# Reading a Nanobody Interface on Photosystem Reaction Center Subunit H

The target is photosystem reaction center subunit H from a Halobacteriales archaeon, and the binder is a nanobody.

Target sequence: MTDILAQNLIEKGVMRNDGKEMGTLENITVDLQTGKLESIVVRPKEDIVQSDFEGYDKNSEGNFLVPVGLVESVTDNIMVKDIKELMS

Starting nanobody sequence: QVQLVESGGGLVQPGGSLRLSCAASRSILSLLLVGWYRQAPGKERESVASHVGSSLIKYADSVKGRFTISRDNAKNTVYLQMNSLKPEDTAVYYCTTIDRYDVSRSWGQGTQVTVSS

This is the structural model for those sequences.
Amino acid sequence: MTDILAQNLIEKGVMRNDGKEMGTLENITVDLQTGKLESIVVRPKEDIVQSDFEGYDKNSEGNFLVPVGLVESVTDNIMVKDIKELMS
Amino acid sequence: QVQLVESGGGLVQPGGSLRLSCAASRSILSLLLVGWYRQAPGKERESVASHVGSSLIKYADSVKGRFTISRDNAKNTVYLQMNSLKPEDTAVYYCTTIDRYDVSRSWGQGTQVTVSS
Repeated sequence: MTDILAQNLIEKGVMRNDGKEMGTLENITVDLQTGKLESIVVRPKEDIVQSDFEGYDKNSEGNFLVPVGLVESVTDNIMVKDIKELMS
Repeated sequence: QVQLVESGGGLVQPGGSLRLSCAASRSILSLLLVGWYRQAPGKERESVASHVGSSLIKYADSVKGRFTISRDNAKNTVYLQMNSLKPEDTAVYYCTTIDRYDVSRSWGQGTQVTVSS
């Protein structure tokens, strides 16, 4: 199956490829000019530290915006690449 | 496919300054990373400065305090201000970007910076 309803993503955990648990999918943003998905909105788990989200934009509700290009797979969890690896 | 055109390179004496510019063919707001790499003859290409998202900036240790990356979103242009230049800074400087949607990297053609007495 190559597509999924957005509401079925809302409850999924968001994890980095190295196994770090980042939080839970809260929402998804869309660029209104192009119609492209832009970011997943991640509600951070309570014990997350600042360095785990360094480099991501944060919205007014305290959730982090992970660009969709960093989403590598969606299985039981949404797997994301560490944004800091892009800076090497 | 983002086309990147660097400018501002040249010959400068040690201690001098240069400002490199990189014009992008589309909005840099759609780019996840903008940055500068350099390559001296016989050496590997190395990262100089990177700007990710709205706030994360990283510099190579060899340029910290001397170089500053910045961007002008209205002009779709990325800058590298290079102060207190040293002969070791002599290299071809490349602008680079990473697309936010597919994480593909693009490179400019490079601009030569030569620091010599």

Every structure and every binding outcome described here is computed, so read them as a model's expectations and not as laboratory findings.

## CDR3 and CDR2 meet the target

Step 1 is R100S. Arg100 sits in CDR3, counting straight along the chain. In the starting design, which is the first baseline, its side chain hydrogen-bonds to the target's Ser39 and to the backbone of Glu38, and it packs against Pro67. Its own backbone also bonds to the backbone of Gly69. The verdict on R100S is reduced predicted binding, so the baseline stays as it was. Ser100 keeps the Pro67 contact and the backbone bond to Gly69, but the bonds to Glu38 and Ser39 are gone. Nearby, the binder's Tyr101 also loses its hydrogen bond to Glu38. A likely reason is that serine is too short, and lacks the positive charge, to replace what arginine does beside an acidic residue.

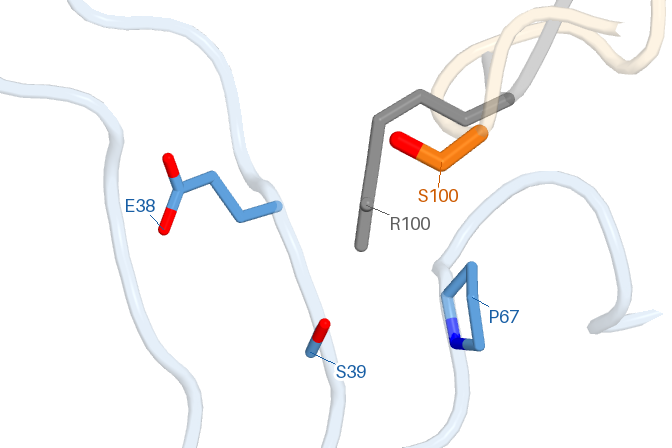
R100S up close, with the old side chain in gray, the new one in orange, and the target's Glu38, Ser39 and Pro67 in blue. Dashes in these pictures mark polar contacts in a single prediction; the text follows the consensus of the predictions, so the two can differ.

Step 2 moves to CDR2 with S50Y. Ser50 is a small residue resting against the target's Met87. For the S50Y variant, predicted binding to the target probably persists unchanged, and the baseline is kept. Tyr50 still rests against Met87. Around it, contacts are traded: the binder's Lys58 gains a salt bridge with Glu54, while Leu32 loses Leu70 and Leu86, and Leu33 loses Leu86. The gains and losses may simply offset each other.

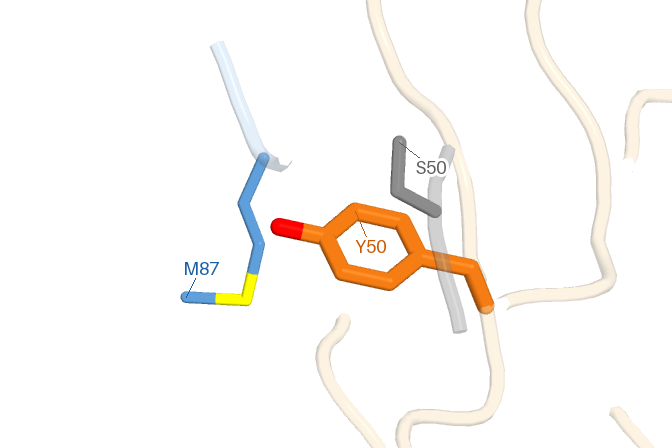
Close-up of S50Y beside the target's Met87.

Step 3 is I98Q, back in CDR3. Ile98 is a greasy side chain packed against the target's Leu86. The likely effect of I98Q is that predicted binding gets weaker, and the baseline does not change. Gln98 makes only slight contact with Leu86. Further away, Tyr37 loses its hydrogen bond to the backbone of Ser88, and Tyr101 loses its bond to Glu38. The probable reason is polarity: glutamine's amide is a poor partner for a leucine side chain.

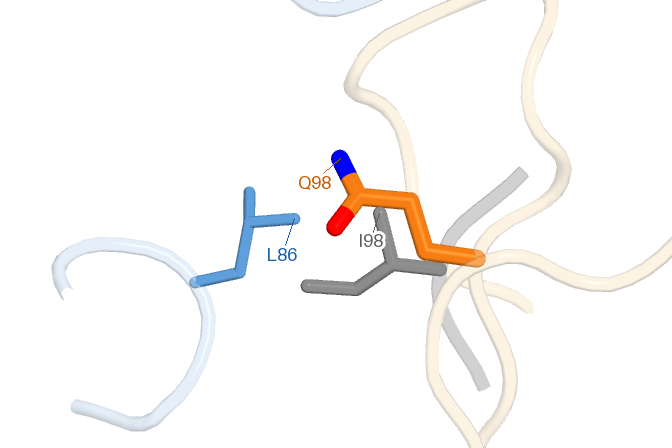
Close-up of I98Q beside the target's Leu86.

Step 4 is G53P, in CDR2. Gly53 has no side chain to offer and only grazes the target's Gly55 and Asp57, in the loop that runs from Glu54 to Asp57. G53P is predicted to be neutral for binding, and the baseline stands. Pro53 still only grazes Asp57. The neighboring Ser54 gives up its hydrogen bonds to Asp57, but its side chain now bonds to the backbone of Gly55, and it packs on Gly55 and Tyr56. One set of loop contacts appears to stand in for another.

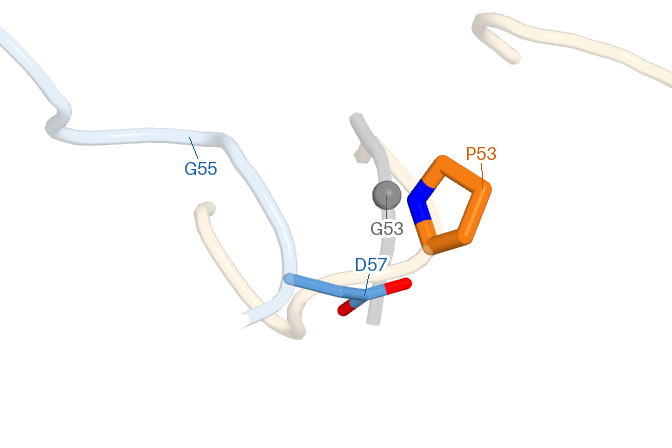
Close-up of G53P near the target's Gly55 and Asp57.

## The loop tips, Ile98 and Leu33

Step 5 makes several edits together: G53S in CDR2, with Y101D and V103Y in CDR3. In the baseline, Gly53 grazes the target loop, Tyr101 packs on Lys36 and Val68 and hydrogen-bonds to Glu38, and Val103 packs on Gly69. The verdict on G53S, Y101D and V103Y together is greatly reduced predicted binding, so none of them is carried forward. The model does not settle on a reliable placement for this variant, which leaves no new contacts to interpret. One plausible contributor is Asp101, which would bring a negative charge toward the target's acidic Glu38, but the step cannot separate the edits.

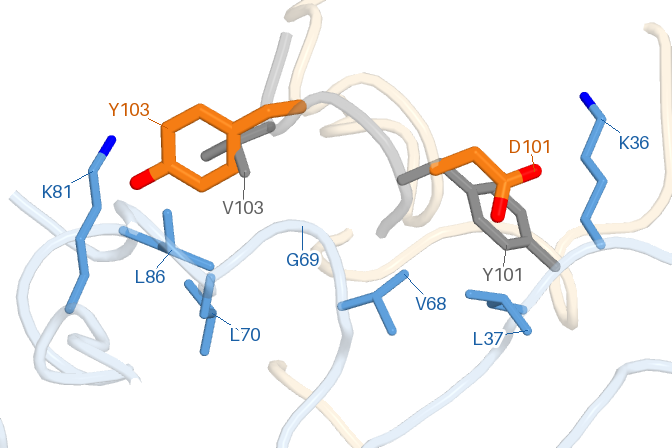
Close-up of Y101D and V103Y, with the target's Lys36, Leu37, Val68, Gly69, Leu70, Lys81 and Leu86.

Step 6 returns to Ile98 with I98Y. The isoleucine is still there in the baseline, packed on the target's Leu86. For the I98Y variant, predicted binding to the target probably deteriorates, and the baseline remains. Tyr98 does pack on Leu86, and Val103 now reaches Leu86 too. What disappears is the hydrogen bond from Arg105's side chain to the backbone of Leu86. Tyrosine is larger than isoleucine, and its bulk may disturb that neighboring bond.

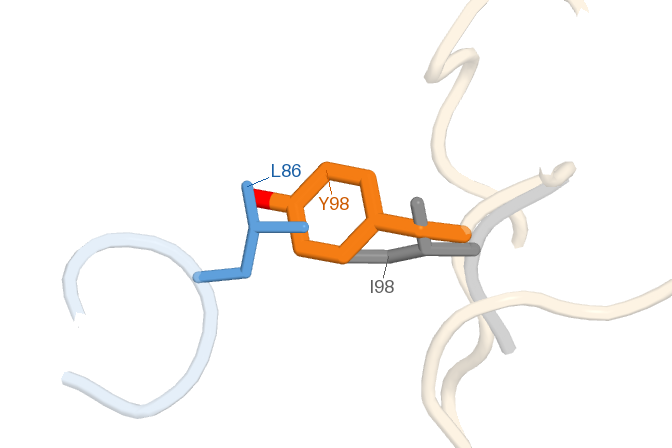
Close-up of I98Y beside the target's Leu86.

Step 7 changes three adjoining CDR2 positions: S50T, V52K and G53R. Ser50 packs on the target's Met87, Val52 packs on Ile83 and Met87, and Gly53 barely meets the loop at Gly55 and Asp57. The likely effect of S50T, V52K and G53R together is that predicted binding gets much weaker, and the baseline is untouched. Again the model gives no trustworthy placement, so the new contacts are unknown. Lys52 is a reasonable suspect, since it would put a charge where valine had met hydrophobic side chains, but no single edit can be blamed from this step.

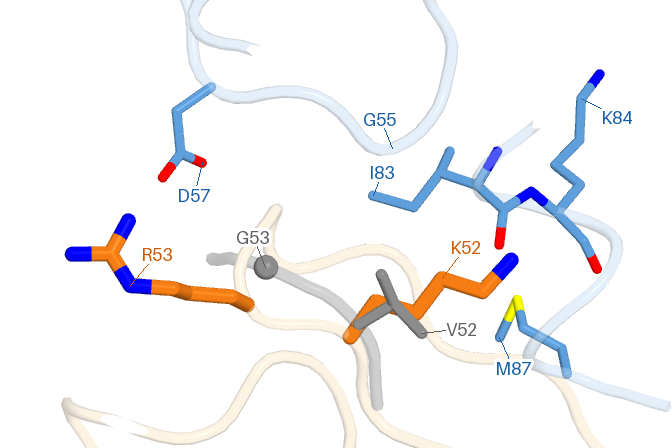
Close-up of V52K and G53R, with the variant laid onto the earlier design's pose, near the target's Gly55, Asp57, Ile83, Lys84 and Met87.

Step 8 is L33M, in CDR1. Leu33 packs on the target's Leu86 and Met87, near the end of its final helix. L33M is predicted to be neutral for binding, and the baseline is retained. Met33 meets Leu86 only lightly, and Arg105 loses its hydrogen bond to the Leu86 backbone. Those losses alone would suggest a decline, so the contacts do not explain the result. Leucine and methionine are both hydrophobic and similar in size, which may be part of it.

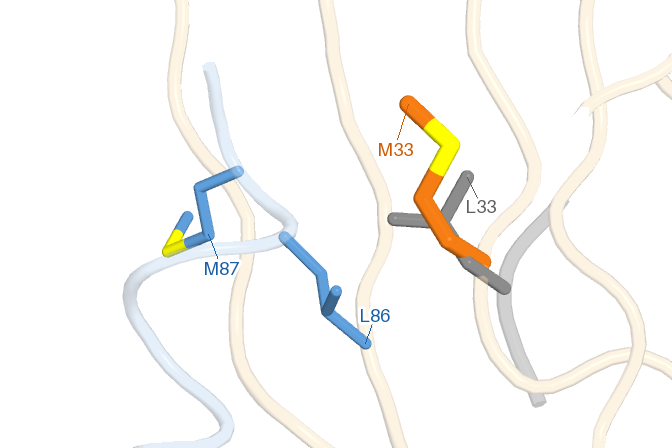
Close-up of L33M beside the target's Leu86 and Met87.

Step 9 is R100E, at the position tested in Step 1. Arg100 still bonds to Ser39 and to the backbone of Glu38, and packs on Pro67. The verdict on R100E is reduced predicted binding, and the baseline keeps its arginine. Glu100 retains the backbone bond to Gly69 but loses the side-chain contacts with Ser39 and Pro67, and Tyr101 no longer bonds to Glu38. The likely problem is charge: the new glutamate lies close to the target's Glu38, and like charges repel.

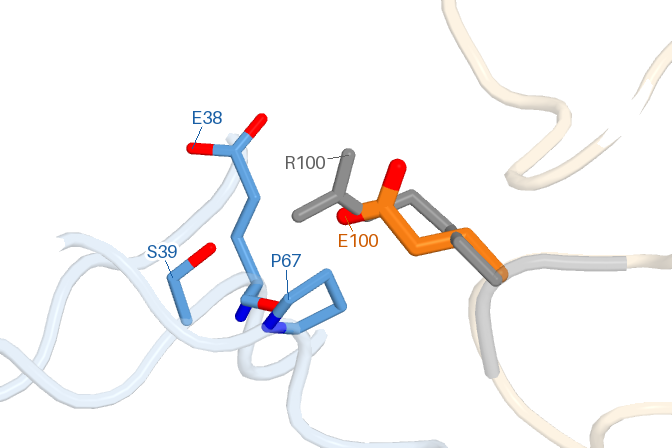
Close-up of R100E near the target's Glu38, Ser39 and Pro67.

## Position 103 and the Asp57 loop

Step 10 is V103L, in CDR3. Val103 packs on the target's Gly69, in a helical stretch. For the V103L variant, predicted binding to the target probably improves, and the design with Leu103 becomes the new baseline. Leu103 still covers Gly69 and now also packs on Leu70, Lys81 and Leu86. The likely reason is size: leucine is slightly larger than valine and equally greasy, so it can cover more of a largely hydrophobic surface.

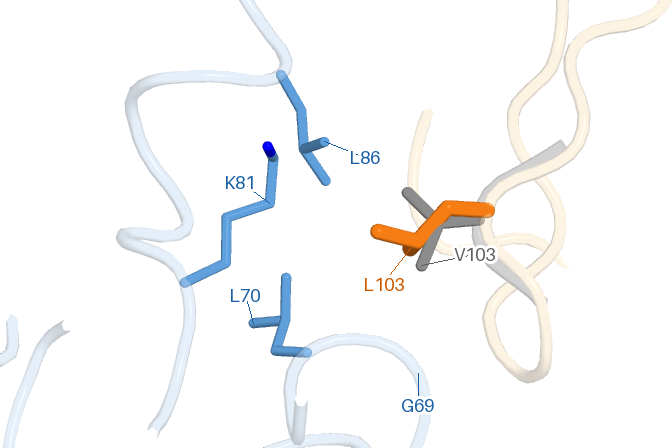
Close-up of V103L near the target's Gly69, Leu70, Lys81 and Leu86.

Step 11 is G53R, now tested alone on the Leu103 baseline. Gly53 touches the target's Gly55 only slightly. The likely effect of G53R is that predicted binding gets weaker, so the baseline keeps glycine. Yet Arg53 forms a salt bridge with the target's Asp57, and Leu32 gains a contact with Ile83. Against this, the binder's Arg100 loses its hydrogen bond to the Glu38 backbone and its packing on Pro67. Those losses may outweigh the new salt bridge, though the contacts do not prove it.

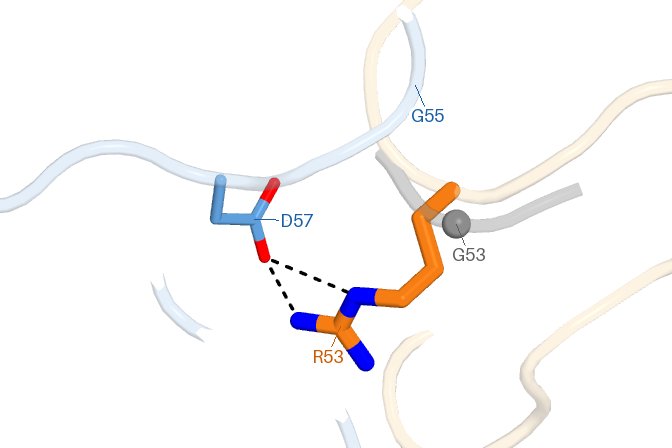
Close-up of G53R near the target's Gly55 and Asp57.

Step 12 combines V52L, G53R and R100Y. In the baseline, Val52 packs on the target's Ile83 and Met87, and Gly53 hardly touches Gly55. Arg100 forms a salt bridge with Glu38, bonds to Ser39 and to the Glu38 backbone, and packs on Glu38 and Pro67. Together, V52L, G53R and R100Y are predicted to be favorable for binding, and all three enter the new baseline. Leu52 keeps its old partners and adds Gly55. Tyr100 still packs on Glu38 and Pro67 and bonds to Ser39, without the salt bridge. Arg53 only grazes Asp57, while Ser50's side chain gains a hydrogen bond to the Met87 backbone. Since G53R alone is predicted to weaken the same baseline, the gain probably depends on the other edits or on the combination. Leu52's extra hydrophobic reach is one candidate.

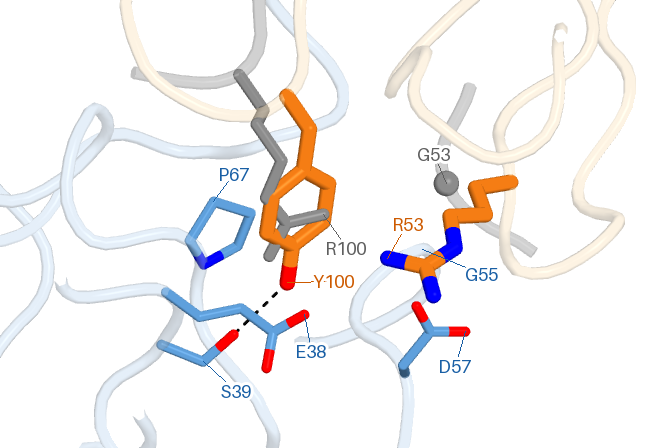
Close-up of R100Y and G53R near the target's Glu38, Ser39, Gly55, Asp57 and Pro67.

## The hydrophobic patch and the edge of CDR3

Step 13 joins L33F in CDR1 with Y101M and L103V in CDR3. In the current baseline, Leu33 packs on the target's Leu86 and Met87, Tyr101 hydrogen-bonds to Asp31 and packs on Asp31 and Glu38, and Leu103 packs on Gly69 and Leu70. The verdict on L33F, Y101M and L103V together is greatly reduced predicted binding, and the baseline is unchanged. Phe33 keeps Leu33's partners. Met101 loses Asp31 but packs on Lys36 and Glu38, and Val103 touches Gly69, Leu70 and Leu86. These contacts do not account for so large a drop. L103V does reverse the edit made in Step 10, so it may contribute, but its share cannot be isolated here.

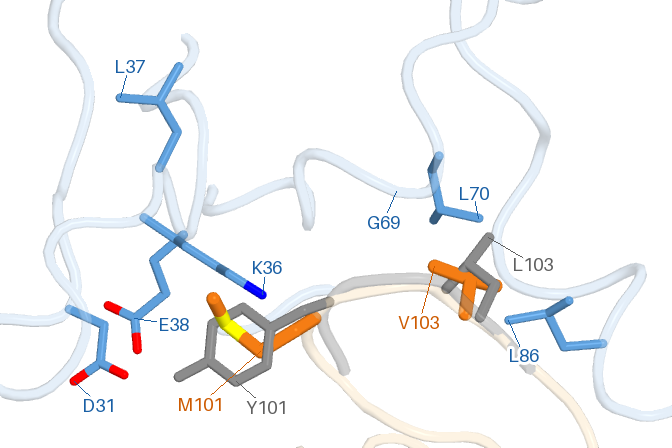
Close-up of Y101M and L103V near the target's Asp31, Lys36, Leu37, Glu38, Gly69, Leu70 and Leu86.

Step 14 is L32F, in CDR1. Leu32 packs into a hydrophobic group on the target made of Pro67, Ile83 and Leu86. For the L32F variant, predicted binding to the target probably deteriorates by a large margin, and the baseline keeps its leucine. Phe32 meets the same target residues. The changes are around it: Leu33 loses Leu86, Leu52 loses Ile83, and Ser50 loses its bond to the Met87 backbone. The larger aromatic ring may be crowding its neighbors out of position.

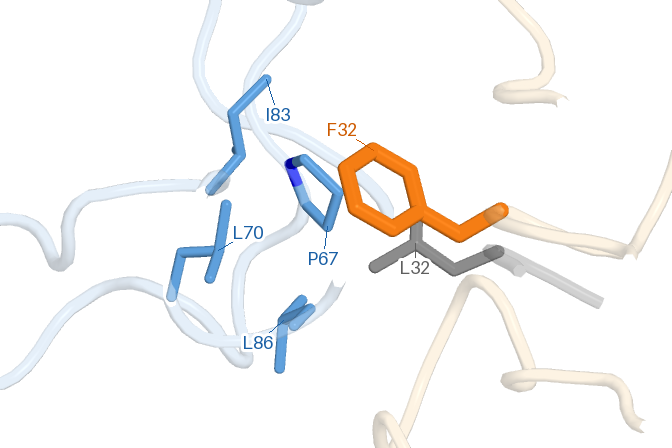
Close-up of L32F near the target's Pro67, Leu70, Ile83 and Leu86.

Step 15 is Y101S, in CDR3. Tyr101 hydrogen-bonds to the target's Asp31 and packs on Asp31 and Glu38. The likely effect of Y101S is that predicted binding gets stronger, and the design with Ser101 becomes the baseline. Ser101 makes only faint contact with Val68, so visible contacts are lost and none replaces them. The contacts therefore do not explain the gain. It may be that the large tyrosine was not well accommodated here.

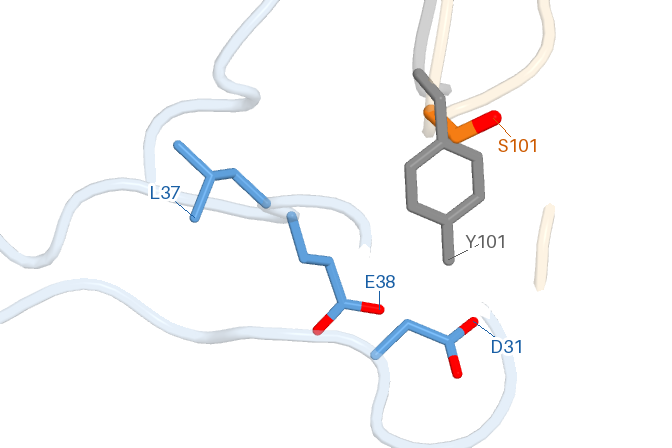
Close-up of Y101S near the target's Asp31, Leu37 and Glu38.

Step 16 is L52S, in CDR2. Leu52, carried since Step 12, packs on the target's Gly55, Ile83 and Met87. L52S is predicted to be strongly unfavorable for binding, and the baseline keeps Leu52. Ser52 has only weak contact with Gly55 and Met87 and none with Ile83. Leu32 loses Leu86, and Ser54 loses its backbone hydrogen bond to Asp57. The probable reason is that a small polar side chain cannot fill the place of a hydrophobic one.

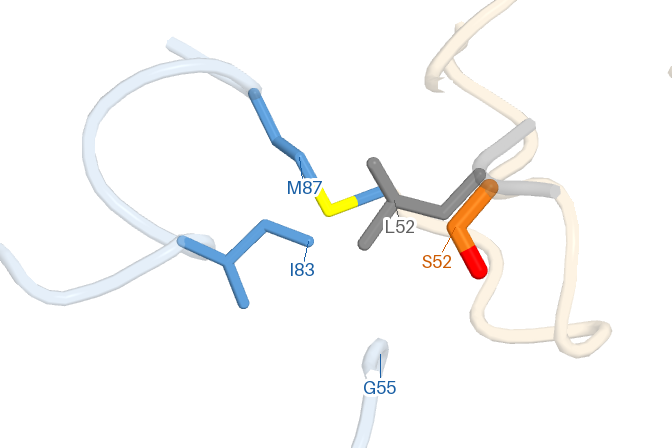
Close-up of L52S near the target's Gly55, Ile83 and Met87.

Step 17 is Y100V, in CDR3. Tyr100 packs on the target's Glu38 and Pro67 and hydrogen-bonds to Ser39. The verdict on Y100V is unchanged predicted binding, and the baseline keeps tyrosine. Val100 still packs on Glu38 and Pro67 but has no bond to Ser39, and Leu32 loses Leu86. This suggests that the packing matters more to the prediction than the hydrogen bond does.

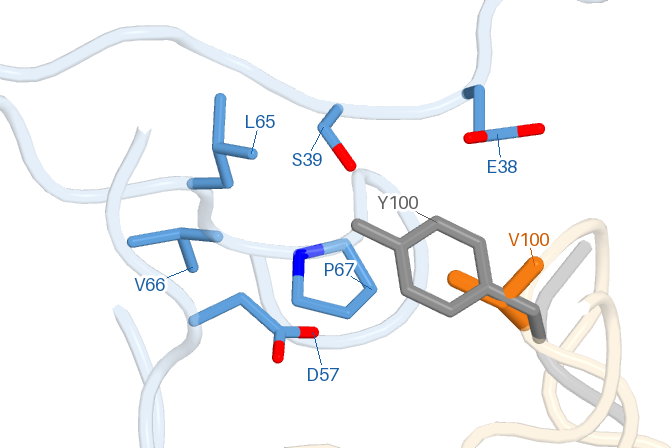
Close-up of Y100V near the target's Glu38, Ser39, Asp57, Leu65, Val66 and Pro67.

## The assembled interface

The best design overall is the baseline left by Step 15. It differs from the start by V52L, G53R, R100Y, Y101S and V103L, and its predicted binding is much stronger than the starting design's. In its modelled complex, Arg53 forms a salt bridge with the target's Asp57, a contact that was only slight when the edit entered in Step 12.

Final nanobody sequence: QVQLVESGGGLVQPGGSLRLSCAASRSILSLLLVGWYRQAPGKERESVASHLRSSLIKYADSVKGRFTISRDNAKNTVYLQMNSLKPEDTAVYYCTTIDYSDLSRSWGQGTQVTVSS

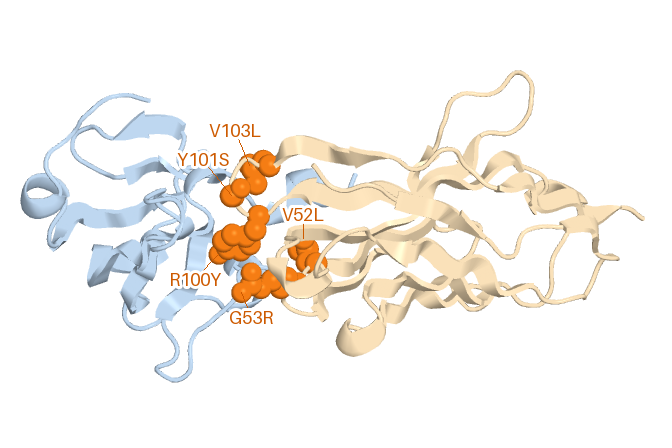
The whole final complex, with the target in pale blue, the binder in pale orange, and the side chains that differ from the start shown as orange spheres.

## What this target wants from a binder

The predictions favor a hydrophobic core set against the target's Pro67, Leu70, Ile83, Leu86 and Met87. Binder positions 32, 52, 98 and 103 carry much of it, and each seems to need an aliphatic side chain of the right size. Leucine is favored at 32, where phenylalanine is predicted to be much worse. Isoleucine is favored at 98, where both glutamine and tyrosine lose ground. At 52, serine is strongly disfavored, and lysine appears only in a failed combination. At 103, leucine is favored over valine. Position 33 is more tolerant, since methionine is predicted to do as well as leucine there, and position 50 accepts tyrosine as readily as serine.

Position 100 faces Glu38, Ser39 and Pro67. The predictions favor a side chain that packs on this surface, with tyrosine and valine about equal. Serine and glutamate are both predicted to be worse than arginine, and a negative charge beside Glu38 is best avoided. At 101, a small serine is favored over tyrosine, for reasons the contacts leave open.

The loop around Asp57 calls for more caution. An arginine at 53 can form a salt bridge there, yet alone it is predicted to weaken binding, and it appears in the best design only alongside other edits. A new charged contact is therefore not enough by itself: the predictions favor keeping the hydrophobic core intact first.